# Antibody Fv variants against a MerR family regulator

The target is a MerR family transcriptional regulator from *Neolewinella lacunae*.

Target sequence: MHRNMAKEERDDDLKLYYSIGEVAERLGVNASQIRFWDKEFPHLKPSKNSRGERRFTKENIRQLEEIHHLLKDRGFTIEGARKAITNGKKTPAAKEEVIERLLAVRQRLQDLLK

Starting Fv, numbered sequentially along each chain: VH: QVQLVESGGGLVQPGGSLRLSCAASGLILSKYRMNWVRQAPGKGLEWVSVINPDGSISYADSVKGRFTISRHNSKNTLYLEMNSLRPEDTAVYYCARFTNSPRLNGHVWGQGTTVTVSS VL: DIQLTQSPSSLSASVGDRVTITCQASQDIVDFLNWYQQKPGKAPKLLIYDANNLQTGVPSRFSASGSGTDFTFTISSLQPEDIATYYCQHEDYGSSGKTTFGGGTKVEIK

Folding the sequences together gives this model.
Amino acid sequence: MHRNMAKEERDDDLKLYYSIGEVAERLGVNASQIRFWDKEFPHLKPSKNSRGERRFTKENIRQLEEIHHLLKDRGFTIEGARKAITNGKKTPAAKEEVIERLLAVRQRLQDLLK
Amino acid sequence: QVQLVESGGGLVQPGGSLRLSCAASGLILSKYRMNWVRQAPGKGLEWVSVINPDGSISYADSVKGRFTISRHNSKNTLYLEMNSLRPEDTAVYYCARFTNSPRLNGHVWGQGTTVTVSS
Amino acid sequence: DIQLTQSPSSLSASVGDRVTITCQASQDIVDFLNWYQQKPGKAPKLLIYDANNLQTGVPSRFSASGSGTDFTFTISSLQPEDIATYYCQHEDYGSSGKTTFGGGTKVEIK
Repeated sequence: MHRNMAKEERDDDLKLYYSIGEVAERLGVNASQIRFWDKEFPHLKPSKNSRGERRFTKENIRQLEEIHHLLKDRGFTIEGARKAITNGKKTPAAKEEVIERLLAVRQRLQDLLK
Repeated sequence: QVQLVESGGGLVQPGGSLRLSCAASGLILSKYRMNWVRQAPGKGLEWVSVINPDGSISYADSVKGRFTISRHNSKNTLYLEMNSLRPEDTAVYYCARFTNSPRLNGHVWGQGTTVTVSS
Repeated sequence: DIQLTQSPSSLSASVGDRVTITCQASQDIVDFLNWYQQKPGKAPKLLIYDANNLQTGVPSRFSASGSGTDFTFTISSLQPEDIATYYCQHEDYGSSGKTTFGGGTKVEIK
């Protein structure tokens, strides 16, 4: 049975805000973990609707994906993850970001040649 | 396919030393939180030590000052150096990566290596 | 440090029985609690992660619930292959990365 994939992708592209349940489903975590990340990572700052329910932008989702990766995939402590996120924000002109990527590629190539 | 294989266990006298190894394949150890967990015969699981991705380390109180966790990045191997061994250190020792990511094959444990510290 | 108190320490039940194991944390750990099964001579096997998520390949008779400090693990209909010791487990994501295990529950067939 074929899903209507094109409609779902278009709806996501037009959406400005996501509910905590939608974000939890997207990330594959419980909503309680999203609330916990909001508390522990003050840069998230999701807005709230008139009923006081959190609503998340696409940028909030990108931020939560980064937090999820650091904590769940890599196993950083919360303090370690905060430092990693903060250091990334303090460094970034677009040129410096490109230079860092080029240095990382060079290091990978050097590791392969060893 | 992610695999962890422990080695280095054996019979040692009280006061002796032993170094355990955990060779990893299918993952880069330095990217992840890595643990040692032990289980004495007939007893429950006891966490021993962790090395976090940023290099920070913690130990259980029962082994602090006697055991040292480390890793060798180019060999992709985790170590547990055990000194001043006691009979109560007798156990099967596991290395483990604990990750709850659906995209990674969940938690990964080695098969364990047996350390016996005889009377 | 966080303590996990697991109850009961052992139980004996008949095939087909519903089995319930509890785990209580000494402080609020949100949903960061996992459940393991360990058979004699084997490494532990993850069954349930983050309080209520079934690991891939684990039979649906296993389930769990809870948040905060009180967590429950259930086998809806005990099977002979479920004879094992079960552990709850928490990783402290704060500053240390320390792991805590519950004391374990031995499940036997009557």

All structures and binding effects described here come from computational prediction, not from laboratory measurement.

## 1. Light-chain D50S

The predicted effect of light-chain D50S is a large reduction in target engagement relative to the parent, meaning the best design so far. In CDR-L2, D50 forms a salt bridge with target K72 and hydrogen-bonds to target Q33 and, through its backbone, target N30. With serine, the complex cannot be modelled reliably. A shorter, uncharged side chain probably cannot replace this carboxylate. D50 stays.

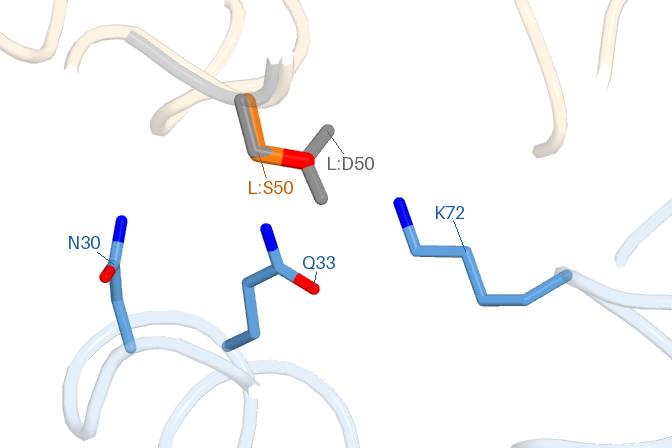
Light-chain D50S overlaid on the parent's pose, with the old side chain in gray, the new one in orange and target N30, Q33 and K72 in blue. The close-ups each come from a single predicted structure, whose polar contacts are dashed; the text goes by what most predictions agree on, which may be fewer bonds.

## 2. Heavy-chain S101G

Heavy-chain S101G is scored as about neutral for predicted binding. The CDR-H3 serine touches and hydrogen-bonds to target D73, whereas glycine makes no lasting contact. Heavy-chain R97 gains a hydrogen bond to the D73 backbone, which may compensate, and light-chain Y93 loses its packing against target I78. The parent is unchanged.

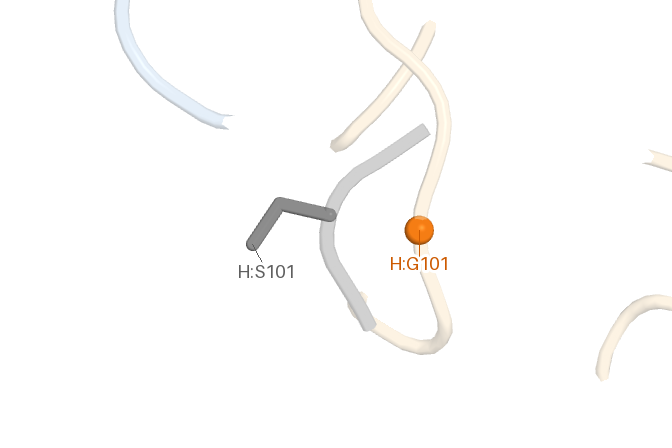
Heavy-chain S101G, with the parent overlaid on the new pose and no target residue near enough to draw.

## 3. Light-chain S96N

The light-chain S96N change is essentially neutral for predicted binding. Both serine and asparagine only graze target T77, so this CDR-L3 position appears peripheral. The mutation is not kept.

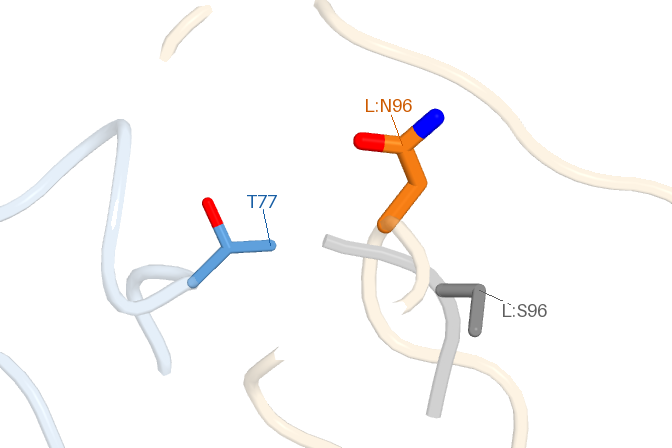
Light-chain S96N beside target T77.

## 4. Light-chain F32R

In comparison to the parent, the variant carrying light-chain F32R shows a large loss of predicted affinity. F32 in CDR-L1 rests against target Q33 and F36, and arginine yields no dependable binding arrangement. A flat nonpolar ring likely suits this partly aromatic surface better than a flexible, charged side chain. F32 is retained.

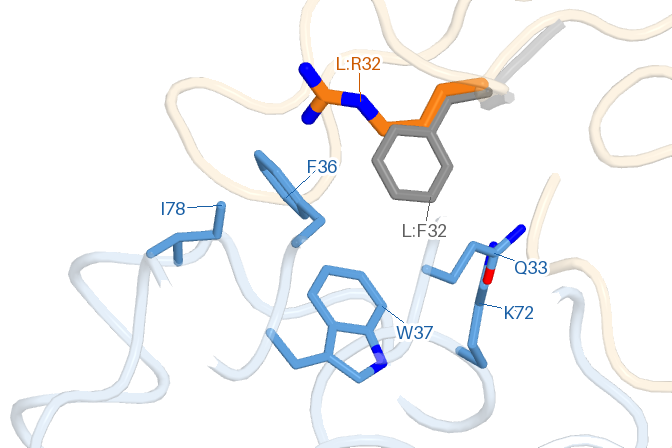
Light-chain F32R overlaid on the parent's pose, with target Q33, F36, W37, K72 and I78.

## 5. Light-chain D50H

If light-chain D50H is applied, predicted binding drops sharply. As with serine, the model finds no reliable placement for the Fv. Histidine is larger than aspartate and serine is smaller, but neither supplies a negative charge for target K72, which suggests that the carboxylate matters. D50 again stays.

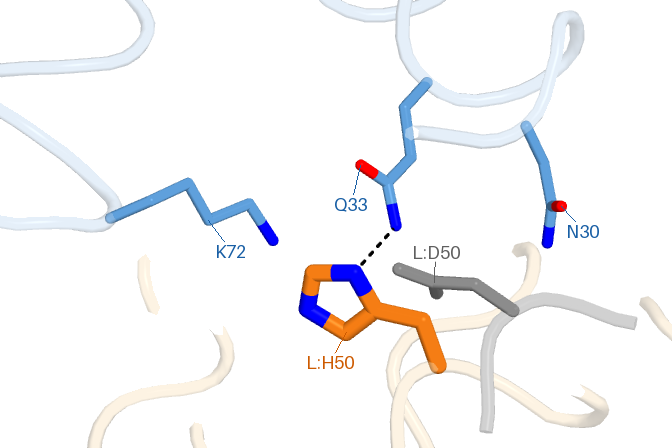
Light-chain D50H with target N30, Q33 and K72.

## 6. Light-chain S95E

With light-chain S95E engineered in, the Fv is predicted to be an almost unchanged partner for the target. The CDR-L3 serine brushes target T77 and E79, and glutamate brushes only T77. The added charge finds no partner, and the parent stands.

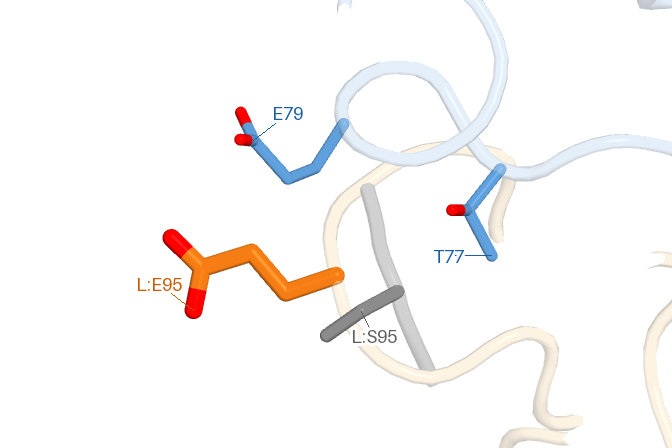
Light-chain S95E near target T77 and E79.

## 7. Heavy-chain Y32S

The predicted effect of heavy-chain Y32S on target engagement is a reduction. The CDR-H1 tyrosine lies against target D73 and R74, while serine hardly reaches R74. Heavy-chain R33 loses its backbone hydrogen bond with R74, and light-chain D50 loses its backbone bond to target N30.

New contacts do not make up the difference: heavy-chain N52 meets target T77, heavy-chain R97 pairs with target E100, and heavy-chain L104 touches E100. The tyrosine probably helps seat the whole Fv, and it is retained.

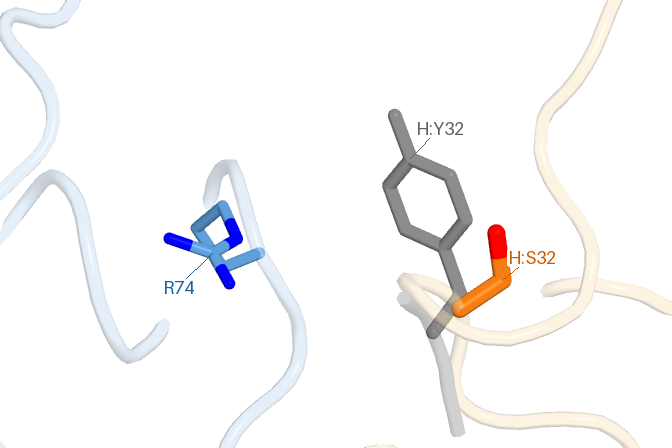
Heavy-chain Y32S near target R74, with the parent overlaid on the new pose.

## 8. Heavy-chain L104Y

Heavy-chain L104Y is scored as favorable for predicted binding. Leucine at this CDR-H3 position contacts only target D73, whereas tyrosine spreads across target H68, H69, K72 and D73. Heavy-chain R97 gains a salt bridge and a hydrogen bond to the backbone at D73, and heavy-chain R103 pairs with target E65. Heavy-chain S101 gives up its hydrogen bond to D73.

A broad ring with a polar tip plausibly fits this histidine-bearing, charged surface better than leucine does. This variant becomes the parent.

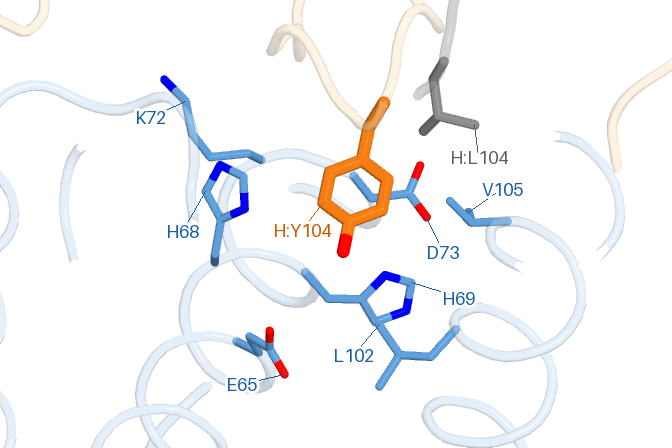
Heavy-chain L104Y with target E65, H68, H69, K72 and D73, showing the parent overlaid on the new pose.

## 9. Heavy-chain R103L / light-chain D31L

The combined heavy-chain R103L / light-chain D31L change is roughly neutral for predicted binding. In CDR-H3, leucine keeps the arginine's contact with target H68 but loses target L27 and the salt bridge to target E65. In CDR-L1, D31 hydrogen-bonds to target N30, S32 and Q33, and leucine simply rests against the same residues.

Heavy-chain N100 gains a backbone hydrogen bond to target K72, while light-chain D50 loses its bond to Q33 and light-chain Y93 loses contact with target L71. New packing may offset the lost polar interactions, though the two mutations cannot be judged separately. Neither is kept.

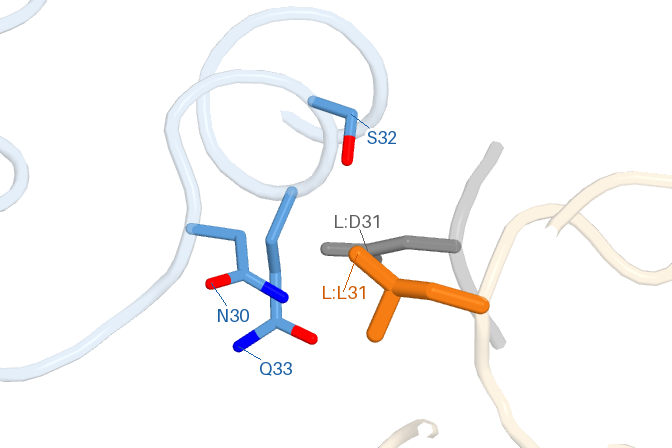
Light-chain D31L with target N30, S32 and Q33.

## 10. Heavy-chain T99W / light-chain V30L

Compared with the parent, the variant carrying heavy-chain T99W / light-chain V30L shows a large loss of predicted affinity. T99 in CDR-H3 hydrogen-bonds to the backbone of target D73, but tryptophan holds no stable contact. V30 in CDR-L1 touches target S32 and F36, and leucine keeps only F36.

Heavy-chain Y104 also comes away from target H68, H69 and K72. The bulky tryptophan may displace CDR-H3, although the leucine could contribute too. Both mutations are dropped.

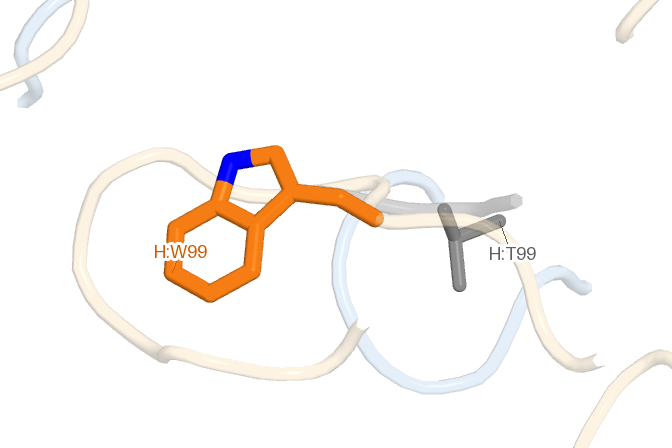
Heavy-chain T99W, with the parent overlaid on the new pose and no target residue within drawing range.

## 11. Heavy-chain N52L / light-chain N53R

If heavy-chain N52L / light-chain N53R is applied, predicted binding goes up. Heavy-chain position 52, in CDR-H2, only skims target G75 and T77 with either side chain. In CDR-L2, N53 scarcely reaches target N30, whereas arginine hydrogen-bonds to it, lies along target G28 and V29, and bonds to their backbone. Heavy-chain R103 loses contact with target H68.

Arginine's length and hydrogen-bond donors suit the exposed carbonyls of a loop. The contacts therefore point to N53R, although no variant isolates it. Both mutations pass into the new parent.

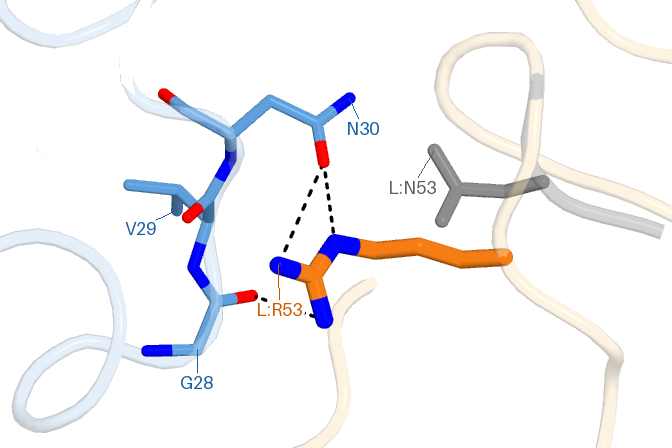
Light-chain N53R with target G28, V29 and N30.

## 12. Heavy-chain R97K / light-chain R53P

With heavy-chain R97K / light-chain R53P engineered in, the Fv is predicted to be a looser partner. Lysine in CDR-H3 keeps the positive charge but reproduces neither of the arginine's bonds to target D73. Proline has no hydrogen-bond donor and loses contact with target G28, V29 and N30.

Heavy-chain Y104 slips off target H68 and K72, and heavy-chain I28 shifts from target L103 to target E96 and E100. Either lost arginine could account for the decline, and both are retained.

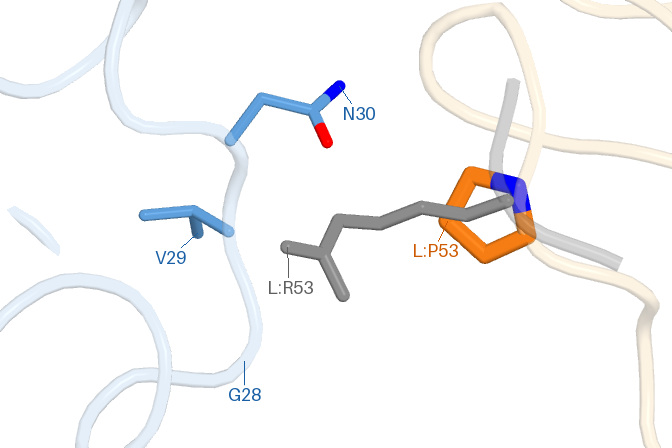
Light-chain R53P with target G28, V29 and N30.

## 13. Heavy-chain L27T / light-chain D50N

The predicted effect of heavy-chain L27T / light-chain D50N is reduced target engagement. In CDR-H1, threonine hydrogen-bonds to target E100, which leucine only grazes. Light-chain N50 keeps the backbone bond to target N30 but loses the bond to target Q33, and the salt bridge with target K72 becomes a hydrogen bond.

Heavy-chain N100 and S101 gain hydrogen bonds to K72 and target D73, respectively. However, heavy-chain R97 releases D73, and heavy-chain R33 loses its bond to the backbone of target F76. The outcome fits a need for negative charge at light-chain position 50, though L27T may share responsibility. The parent stands.

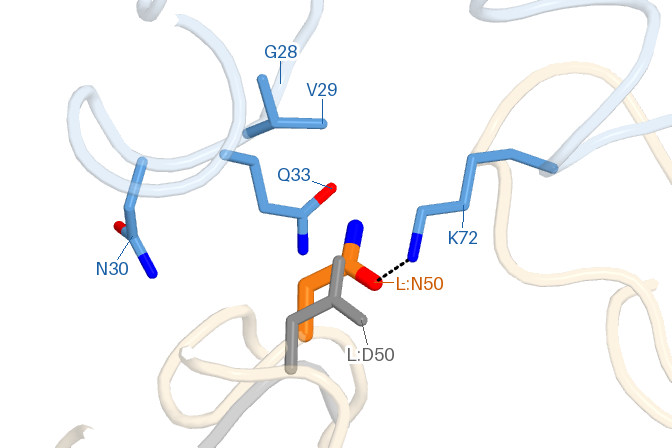
Light-chain D50N with target G28, V29, N30, Q33 and K72.

## 14. Heavy-chain Y32H/P53N

Heavy-chain Y32H/P53N is scored as unfavorable for predicted binding. Y32 covers target D73, R74 and E100 and hydrogen-bonds to E100, while histidine offers only a bond to the D73 backbone. P53 in CDR-H2 sits against target R74, G75 and F76. Asparagine keeps F76 and bonds to the R74 backbone.

As with Y32S, heavy-chain R33 loses its backbone pairing with R74. Light-chain R53 also loses its bond to the backbone of target V29. The new hydrogen bonds seem a poor exchange for close packing, although the individual effects are unresolved. Neither mutation is kept.

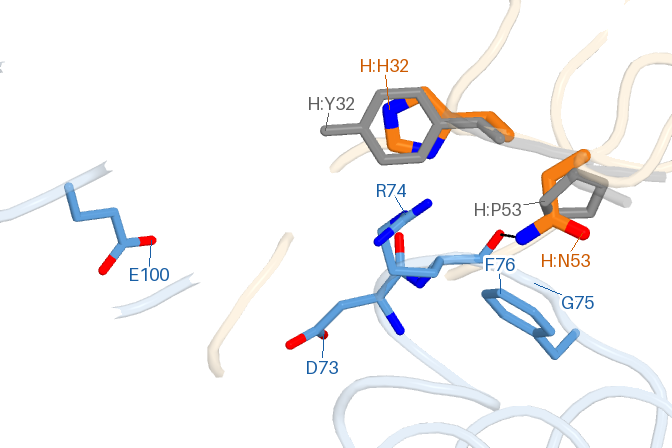
Heavy-chain Y32H/P53N with target D73, R74, G75, F76 and E100.

## 15. Heavy-chain P102G

The heavy-chain P102G change is about neutral for predicted binding. The CDR-H3 proline touches target G28, and glycine has no persistent contact. Heavy-chain S101 newly rests against target K72, perhaps balancing the loss. The parent is unchanged.

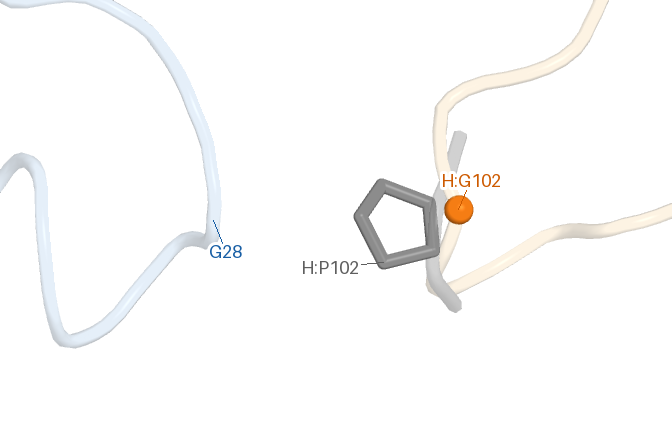
Heavy-chain P102G near target G28.

## Final design and target preferences

The best design is variant 11, carrying heavy-chain N52L/L104Y and light-chain N53R. Its predicted binding is far better than that of the starting Fv, and its interface is modelled with confidence.

Final sequence: VH: QVQLVESGGGLVQPGGSLRLSCAASGLILSKYRMNWVRQAPGKGLEWVSVILPDGSISYADSVKGRFTISRHNSKNTLYLEMNSLRPEDTAVYYCARFTNSPRYNGHVWGQGTTVTVSS VL: DIQLTQSPSSLSASVGDRVTITCQASQDIVDFLNWYQQKPGKAPKLLIYDANRLQTGVPSRFSASGSGTDFTFTISSLQPEDIATYYCQHEDYGSSGKTTFGGGTKVEIK

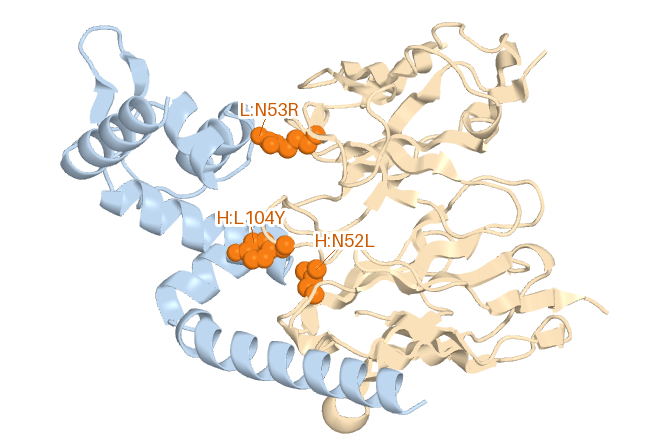
The final complex, with the target in pale blue, the Fv in pale orange and side chains that differ from the start as orange spheres.

The predictions favor a binder that grips target H68 through F76, mainly with the heavy chain, and target G28 through F36, mainly with the light chain. The clearest preferences, supported by single mutations, are aspartate at light-chain 50 beside target K72, phenylalanine at light-chain 32 against target Q33 and F36, and tyrosines at heavy-chain 32 and 104 around target D73.

Paired mutations suggest arginine at heavy-chain 97 for target D73 and at light-chain 53 for the target G28–N30 loop, with compact side chains at heavy-chain 53 and 99 and light-chain 30. Backbone hydrogen bonds from heavy-chain R33 to target R74 and from light-chain Y93 to target I78 complete the modelled core. Heavy-chain 101 and 102 and light-chain 95 and 96 tolerate the substitutions tried, without gain.

The predictions argue against removing the charge at light-chain 50, replacing the key aromatics with small or charged residues and, less certainly, adding bulk at heavy-chain 99.